Exposed aromatic rings, polar strand residues and charges of both signs lay close together on this target, a DUF4426 domain-containing protein. Such a surface poses a chemical problem: how to cover the greasy parts without stripping water from polar groups that then find no partner.

Target sequence: MSRLAIFLLTACLGANALAADAIDANRKKDFGDITVHYNTFTSSFLQPETAQKVGVVRSKEKGLINVTVIKGVTPVAAQVTGTIKDLGGKSEILTFKQINEKGGINYLAPYAVTQREYKTFTINVETGGKAHSFQFNQELFPAE

The starting design was a 63-residue minibinder with a helix and three strands: MDEVVEILLEIALDAWKEMGGKPLYFDQFVYIDSEGNRRLVNFHFNPDDDDEPKVEVKIKKLD

Here is the predicted structure of the unmutated complex.
């Protein structure tokens, strides 16, 4: 038996596991024919032109959550609401703005990030007369 | 470009294509570099007419 073949299989599995974890941990939730994608980022990383286009004030102390609702491969409109909660139970309402551009539909909401901290997001999505809800935890970083 | 960052970029691009390649896309990841340091990487996809986004990458070391 070749020890080289065993080594190569182990290496491949390790790389695939890392990639799969990155995708599954923080990126989407499936609800039958609907997939909800979500991403967080720091508002000051937006280019000024993009921030103006989407109506966001850039700040080192504001994060943004982007939610996209997909049916198959087609963006669809939805009602998106949510909250963000710190470890002490203090919560803030997420106010989503719908941005339509070239067939894309984004739901953007700002939230405060004044220090490095862990937050729990609760996201509600209603489309096609059906309501879905999910939570995720995210480590947040203020700019600079 | 770090090899881990290239893998994360492919993951982000695949996710954007699952969205139909239409939305504005912004994403952040935390990864461990080859020296064991935590780093923050940001991907900004700006869709254009060629069905291929303009991609910007910004990396910050986390202390």
């Amino acid at each position: 038996m070749s020890r080289l073949a065993i080594f190569l299989l182990t290496a491949c599995l390790g790389a695939n596991a890392l990639a799969a974890d990155a995708i599954d941990a923080n990126r989407k939730k499936d609800f039958g024919d609907i997939t909800v994608h979500y991403n967080t980022f720091t508002s000051s990383f937006l280019q000024p032109e993009t921030a103006q286009k989407v109506g966001v004030v850039r700040s080192k102390e504001k994060g943004l959550i982007n939610v996209t609702v997909i049916k198959g491969v087609t963006p669809v409109a939805a009602q998106v609401t949510g909250t963000i909660k710190d470890l002490g139970g203090k919560s803030e309402i997420l106010t989503f703005k719908q941005i339509n551009e070239k067939g894309g539909i984004n739901y953007l909401a700002p939230y405060a990030v004044t220090q490095r901290e862990y937050k729990t997001f609760t996201i509600n999505v209603e489309t096609g007369g059906k309501a879905h809800s999910f939570q995720f935890n995210q480590e947040l970083f203020p700019a600079e | 470009m770090d090899e881990v960052v290239e893998i994360l970029l492919e993951i982000a691009l695949d996710a954007w294509k699952e969205m139909g390649g239409k939305p504005l896309y912004f994403d952040q990841f935390v990864y461990i570099d080859s020296e064991g340091n935590r780093r923050l990487v940001n991907f900004h996809f700006n869709p254009d007419d060629d069905d291929e986004p303009k991609v910007e990458v910004k990396i910050k070391k986390l202390d």

Every structure here came from a model, and every effect on binding was predicted from those structures rather than measured. Each trial altered the best design so far, called the working design. Residues belong to the binder unless marked as the target's.

## Trial 1: A15D, Q28H, K58S

Together, A15D, Q28H and K58S reduced predicted binding. Q28 had rested against target F41 and hydrogen-bonded to target T42, while the other two residues only grazed the surface. The variant could not be placed reliably, and no single swap could be blamed.

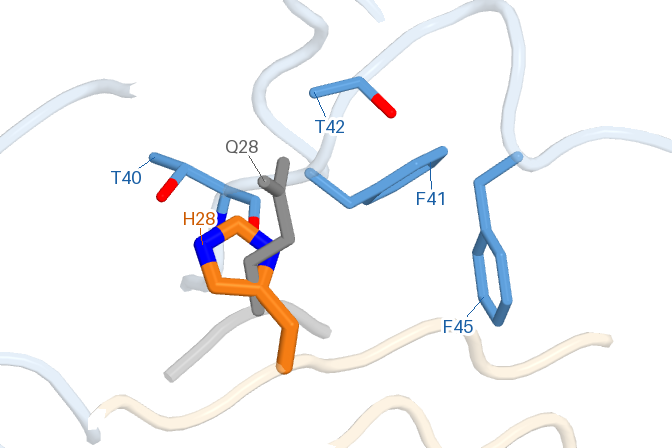
Q28H, with the old side chain gray, the new one orange, and target T40, F41, T42 and F45 blue. Each close-up shows one of several predicted models, with close polar atoms joined by dashes; the description keeps to bonds found in a majority of the models.

## Trial 2: E56R

Predicted binding was essentially unchanged by E56R. The third-strand glutamate had hydrogen-bonded to target Q47, which arginine only brushed. That bond apparently mattered little here, and E56 stayed.

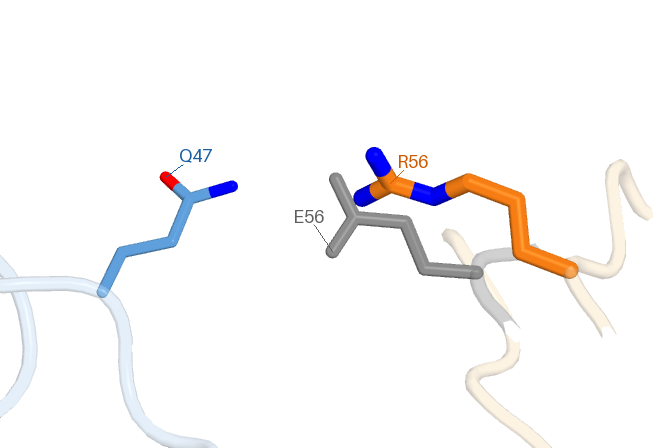
E56R beside target Q47.

## Trial 3: K22S

The loop swap K22S left predicted binding about the same. Lysine had leaned on target G103, whereas serine hydrogen-bonded to target N106. The binder shifted and L24 lost its backbone bond to that same asparagine, so gains and losses may have cancelled. The swap was dropped.

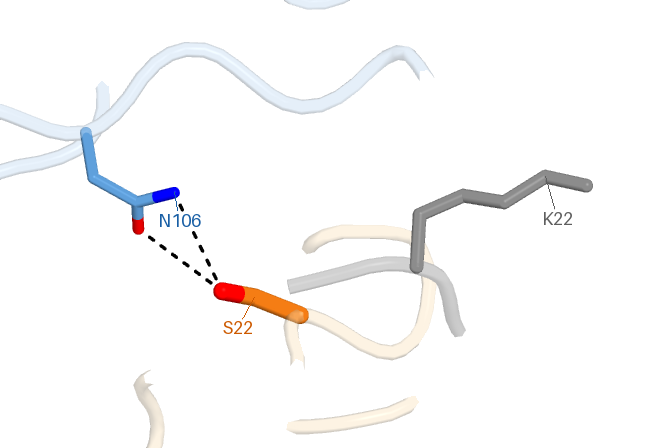
K22S near target N106, with the old binder overlaid on the new pose.

## Trial 4: I11K

I11K improved predicted binding. On the helix, isoleucine had scarcely reached target R27, but lysine lay against target D21 and A25. A long, positive side chain plausibly suited the nearby aspartate, and V4 and I7 also gained contacts. I11K entered the working design.

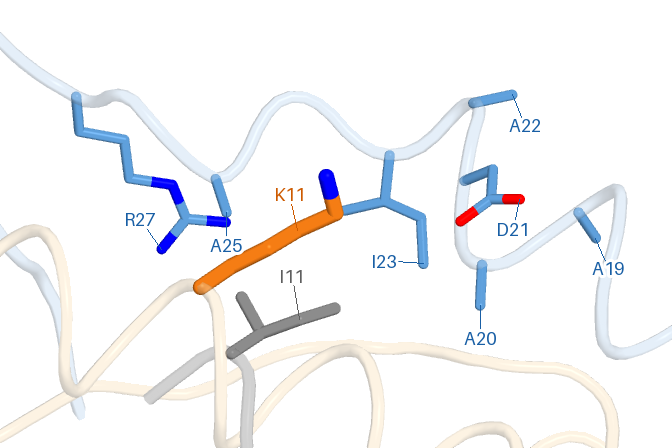
I11K among target A20, D21, A25 and R27.

## Trial 5: F43Y

With F43Y, predicted binding was reduced. Either ring on the second strand only skimmed target F45, so local contacts did not explain the result. The binder shifted, gaining a bond from Y25 to target N39 but losing F29's packing against target A25 and R27. F43 stayed.

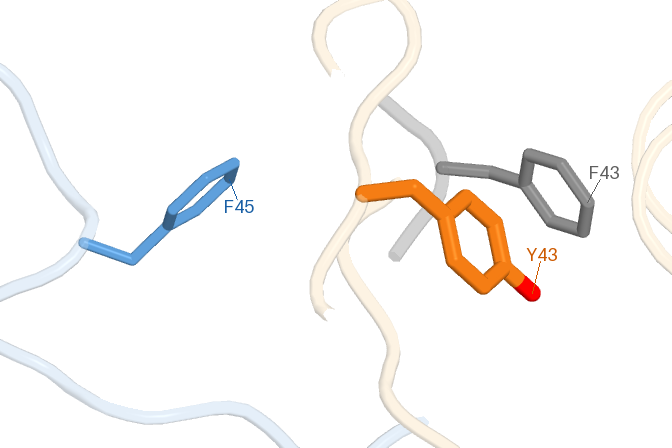
F43Y beside target F45.

## Trial 6: N42T

N42T reduced predicted binding and was discarded. The second-strand asparagine had sat against target F45. Threonine branches closer to the backbone and may have fitted poorly, but there was no dependable model of the complex to check.

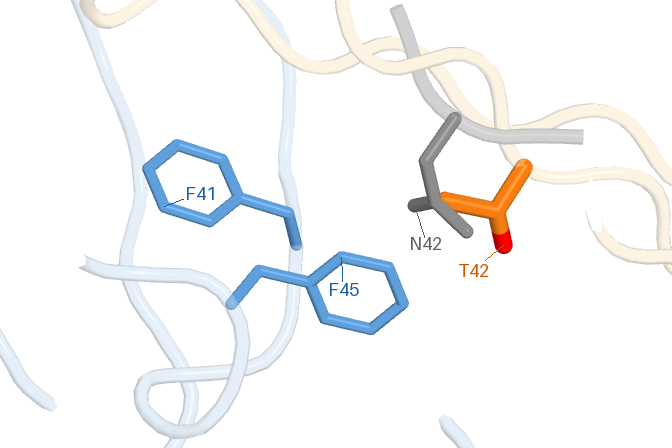
N42T with target F41 and F45.

## Trial 7: K22N, F43Y, E56R

Combining K22N, F43Y and E56R improved predicted binding, and all three were kept. In a shifted pose, N22 exchanged lysine's contacts with target P75 and G103 for a hydrogen bond to target N106. R56 lay along target F45 and Q47 and bonded to the former's backbone, while Y43 remained peripheral.

Earlier, E56R alone had been neutral and F43Y alone unfavorable. Their effects may have depended on the surrounding sequence and pose, though no swap could be credited separately.

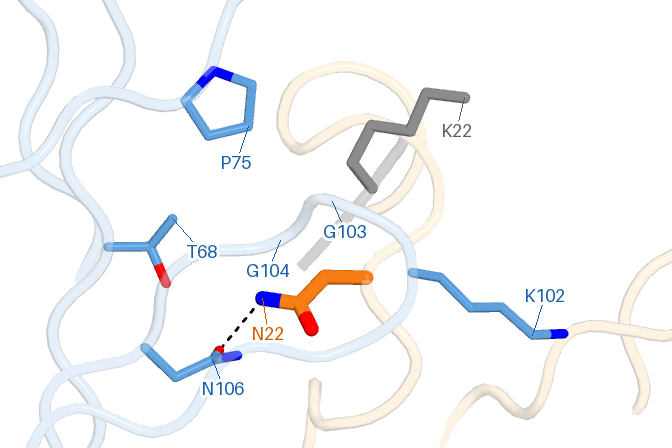
K22N near target P75, G103 and N106.

## Trial 8: K11R, Q28H

Predicted binding was reduced by K11R with Q28H. K11's salt bridge to target D21 disappeared, as arginine made only glancing contacts. H28 formed hydrogen bonds to target T40, Q138 and E139, but Q28's backbone-to-backbone bond with target T40 was gone. The new bonds apparently did not repay the losses, and neither swap was kept.

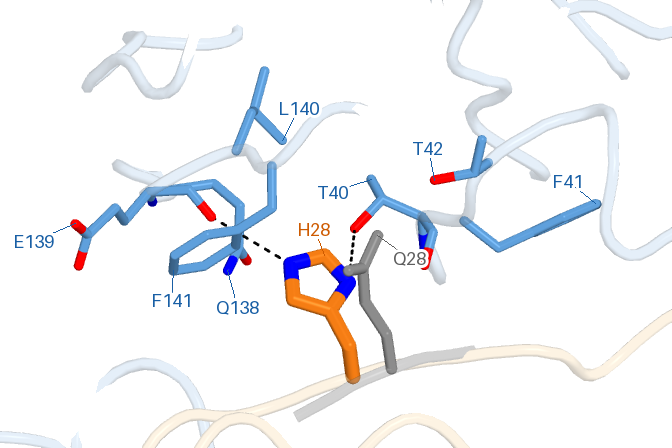
Q28H with target T40, Q138 and E139.

## Trial 9: K11Y, L24Y, D27H

K11Y, L24Y and D27H sharply reduced predicted binding, leaving no trustworthy pose. K11 and D27 had formed salt bridges with target D21 and R27, respectively, and L24 had nestled among target V54, I99, E101 and N106. Lost charge pairing, crowding by the larger ring at position 24, or both could have been responsible.

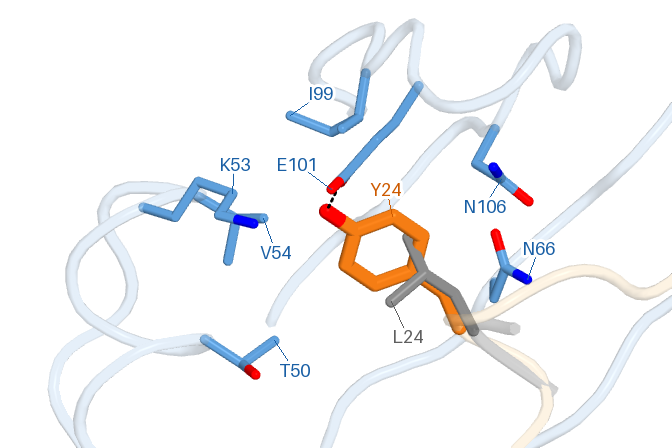
L24Y amid target V54, N66, I99, E101 and N106.

## Trial 10: A12Y

A12Y alone greatly reduced predicted binding. The helix alanine had lightly touched target D24, and tyrosine found no stable partner. The binder moved, and L24 lost contacts with target V54, N66 and E101. The position probably had little room for a ring.

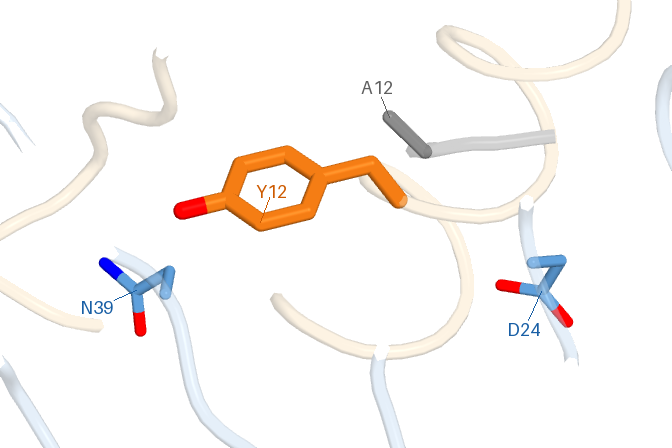
A12Y with target D24 and N39.

## Trial 11: A12N, E18D

Predicted binding was strongly reduced when A12N accompanied E18D. N12 made no lasting contact, and the pose shifted. Aspartate preserved E18's charge but lost its salt bridge to target K28, bonding to target H37 instead. Shorter reach may have mattered, as may enlarging position 12 again.

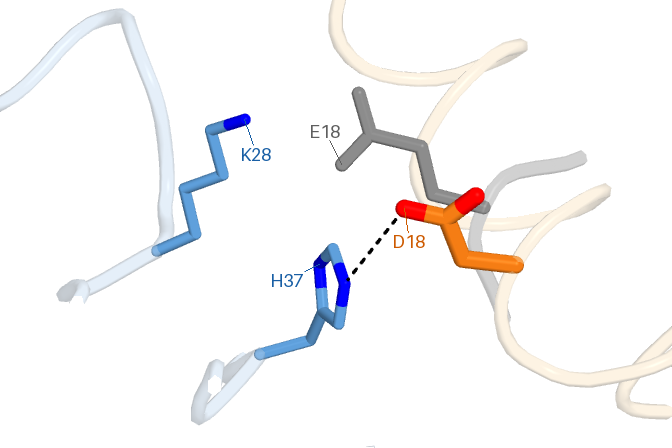
E18D with target K28 and H37.

## Trial 12: E3W, R56L, D63A

The set E3W, R56L and D63A left predicted binding much reduced. E3 and D63 had hardly engaged the target, whereas R56 had bonded to the backbone of target F45, which a leucine side chain cannot do. Without a reliable pose, the cause remained uncertain.

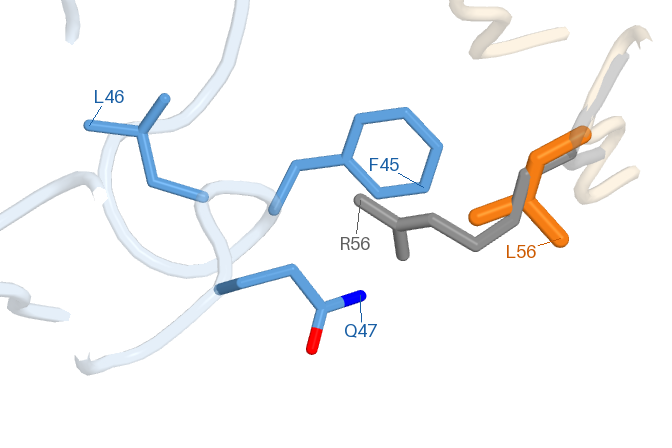
R56L near target F45, L46 and Q47.

## Trial 13: K11M, F26I

Pairing K11M with F26I reduced predicted binding severely. Methionine removed the charge facing target D21, and isoleucine replaced a first-strand ring that had fitted against target F41, F45, L46 and T50. Either loss could have contributed, but no convincing complex emerged. The working design was still that of trial 7.

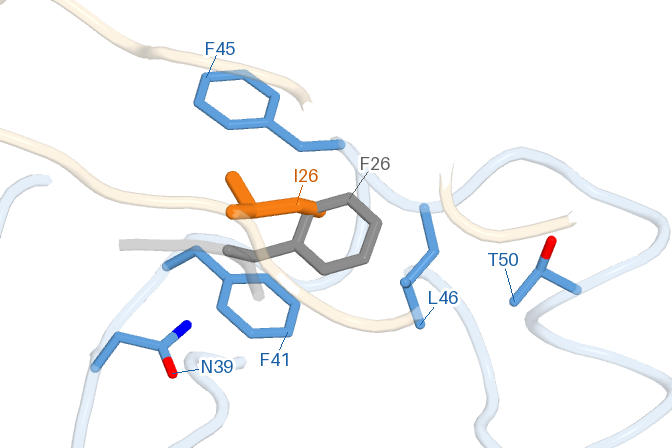
F26I among target F41, F45, L46 and T50.

## Trial 14: L8I

Predicted binding improved with L8I, which was carried forward. This helix position kept its contact with target A20 and traded target D24 for target I23, arguably a better neighbor for a hydrocarbon side chain. Nearby, E3 and V4 gained contacts with target N16 and A20, respectively.

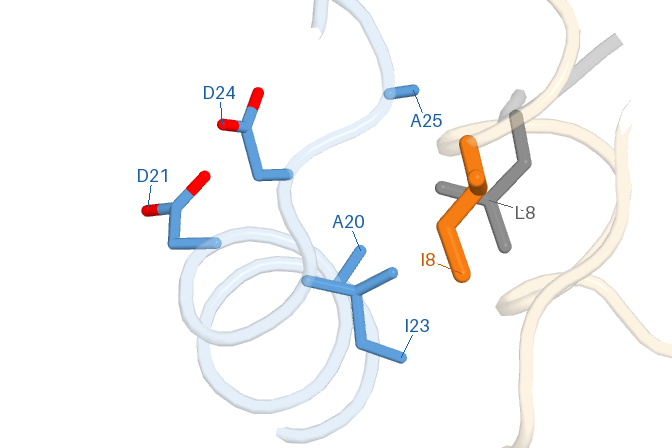
L8I beside target A20, I23 and D24.

## Trial 15: Y25F, K60R

Y25F and K60R together improved predicted binding, and both joined the working design. Loop residue 25 gave up a hydrogen bond to the backbone of target A25 and settled against target N39. K60 had only brushed the target's tail, but R60 bonded to the backbone of target P142 and formed a salt bridge with target E144. Arginine's broad charged head suits such double duty, although either swap could have supplied the gain.

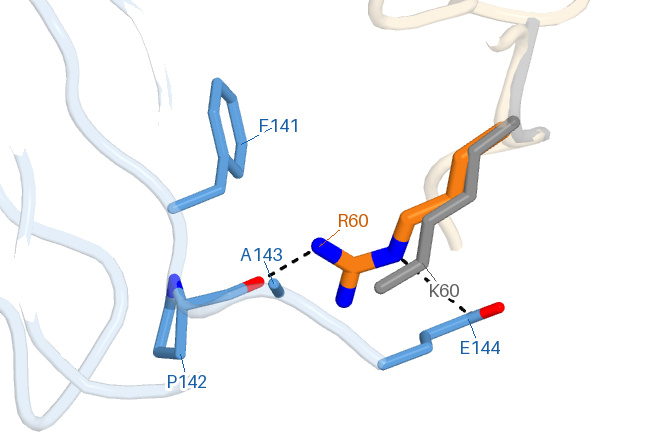
K60R with target F141, P142, A143 and E144.

## Trial 16: M19A, S34D, V57A

After M19A, S34D and V57A, predicted binding was greatly reduced. M19 had covered target H37 and T68, while alanine scarcely reached the histidine. Position 34 had no steady contact either way, and position 57 lost a faint one with target F45. Lost methionine packing was a plausible cause, though effects on the binder's own fold could not be excluded.

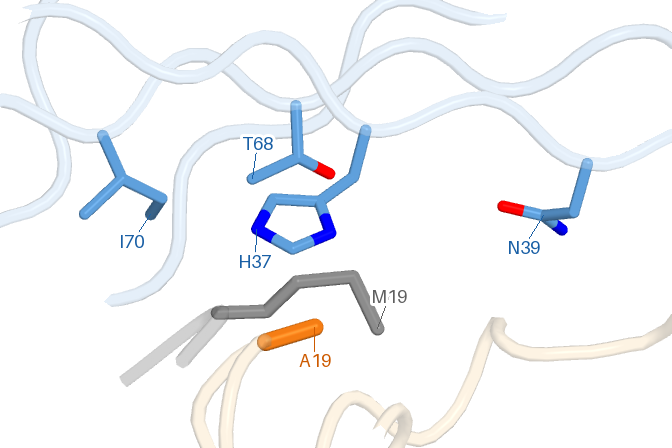
M19A near target H37, N39, T68 and I70.

## Trial 17: R56L

On its own, R56L reduced predicted binding. Leucine still lay against target F45 but lost the bond to its backbone and the contact with target Q47. N42 also lost its bonds to target T42. Greasy contact alone seemed insufficient, and R56 stayed.

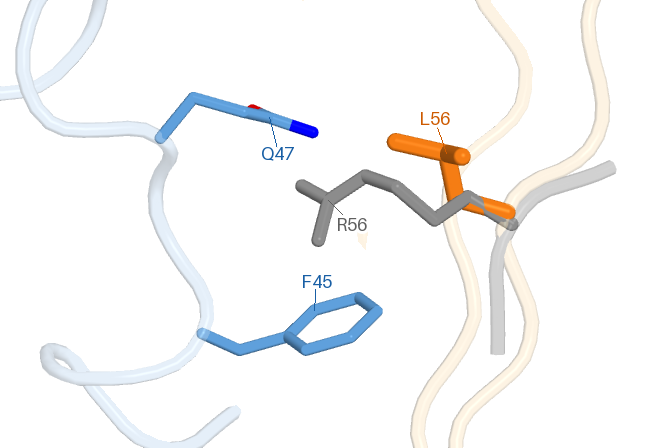
R56L beside target F45 and Q47.

## Trial 18: F26I, F29V

F26I with F29V left predicted binding roughly unchanged, and neither was adopted. In a shifted pose, I26 retained target F41 and F45 but lost target L46, while position 29 loosened against target I23. A ring at position 26 thus appeared dispensable here. This hinted that K11M had mattered in trial 13, though the backgrounds differed.

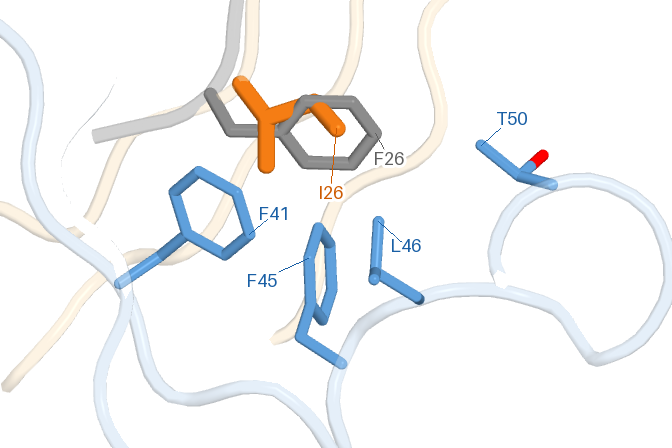
F26I with target F41, F45, L46 and T50.

## The final design

The best design came from trial 15 and carried L8I, I11K, K22N, Y25F, F43Y, E56R and K60R. Its predicted binding was greatly improved over the start, and its interface was modelled with confidence.

Final sequence: MDEVVEIILEKALDAWKEMGGNPLFFDQFVYIDSEGNRRLVNYHFNPDDDDEPKVRVKIRKLD

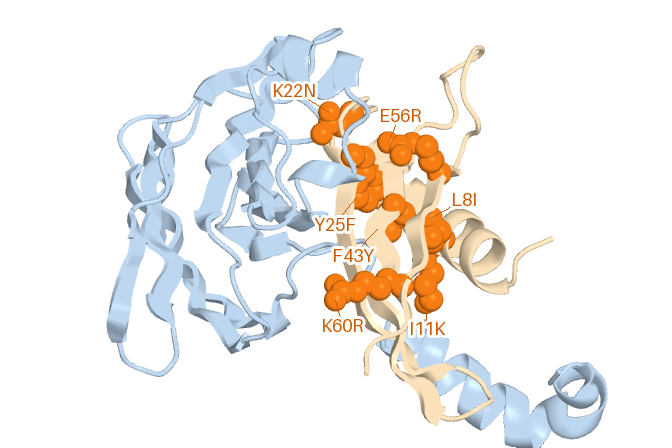
The final complex, with the target pale blue, the binder pale orange and the changed side chains as orange spheres.

## What the predictions favored

The favored design covered the target's nonpolar groups with hydrophobic side chains: F26 on target F41, F45 and L46, L24 on target I99, M19 on target H37 and T68, and V30, L40 and L62 on target F141. Beside these, Q28 paired with the backbone of target T40, while N22 and N42 hydrogen-bonded to target N106 and T42, respectively.

The predictions also favored long, positive side chains at positions 11, 56 and 60, able to reach target backbone oxygens or acidic groups, and retained acids at 18 and 27 facing target K28 and R27. Support was most direct for K11, R56, N42, I8 and the small A12, each tested by a single swap. The rest relied on combined swaps or contacts alone.

The changes to avoid, by these predictions, were bulk at position 12, threonine at 42, leucine at 56, and combinations that broke salt bridges, trimmed M19 or put histidine at 28.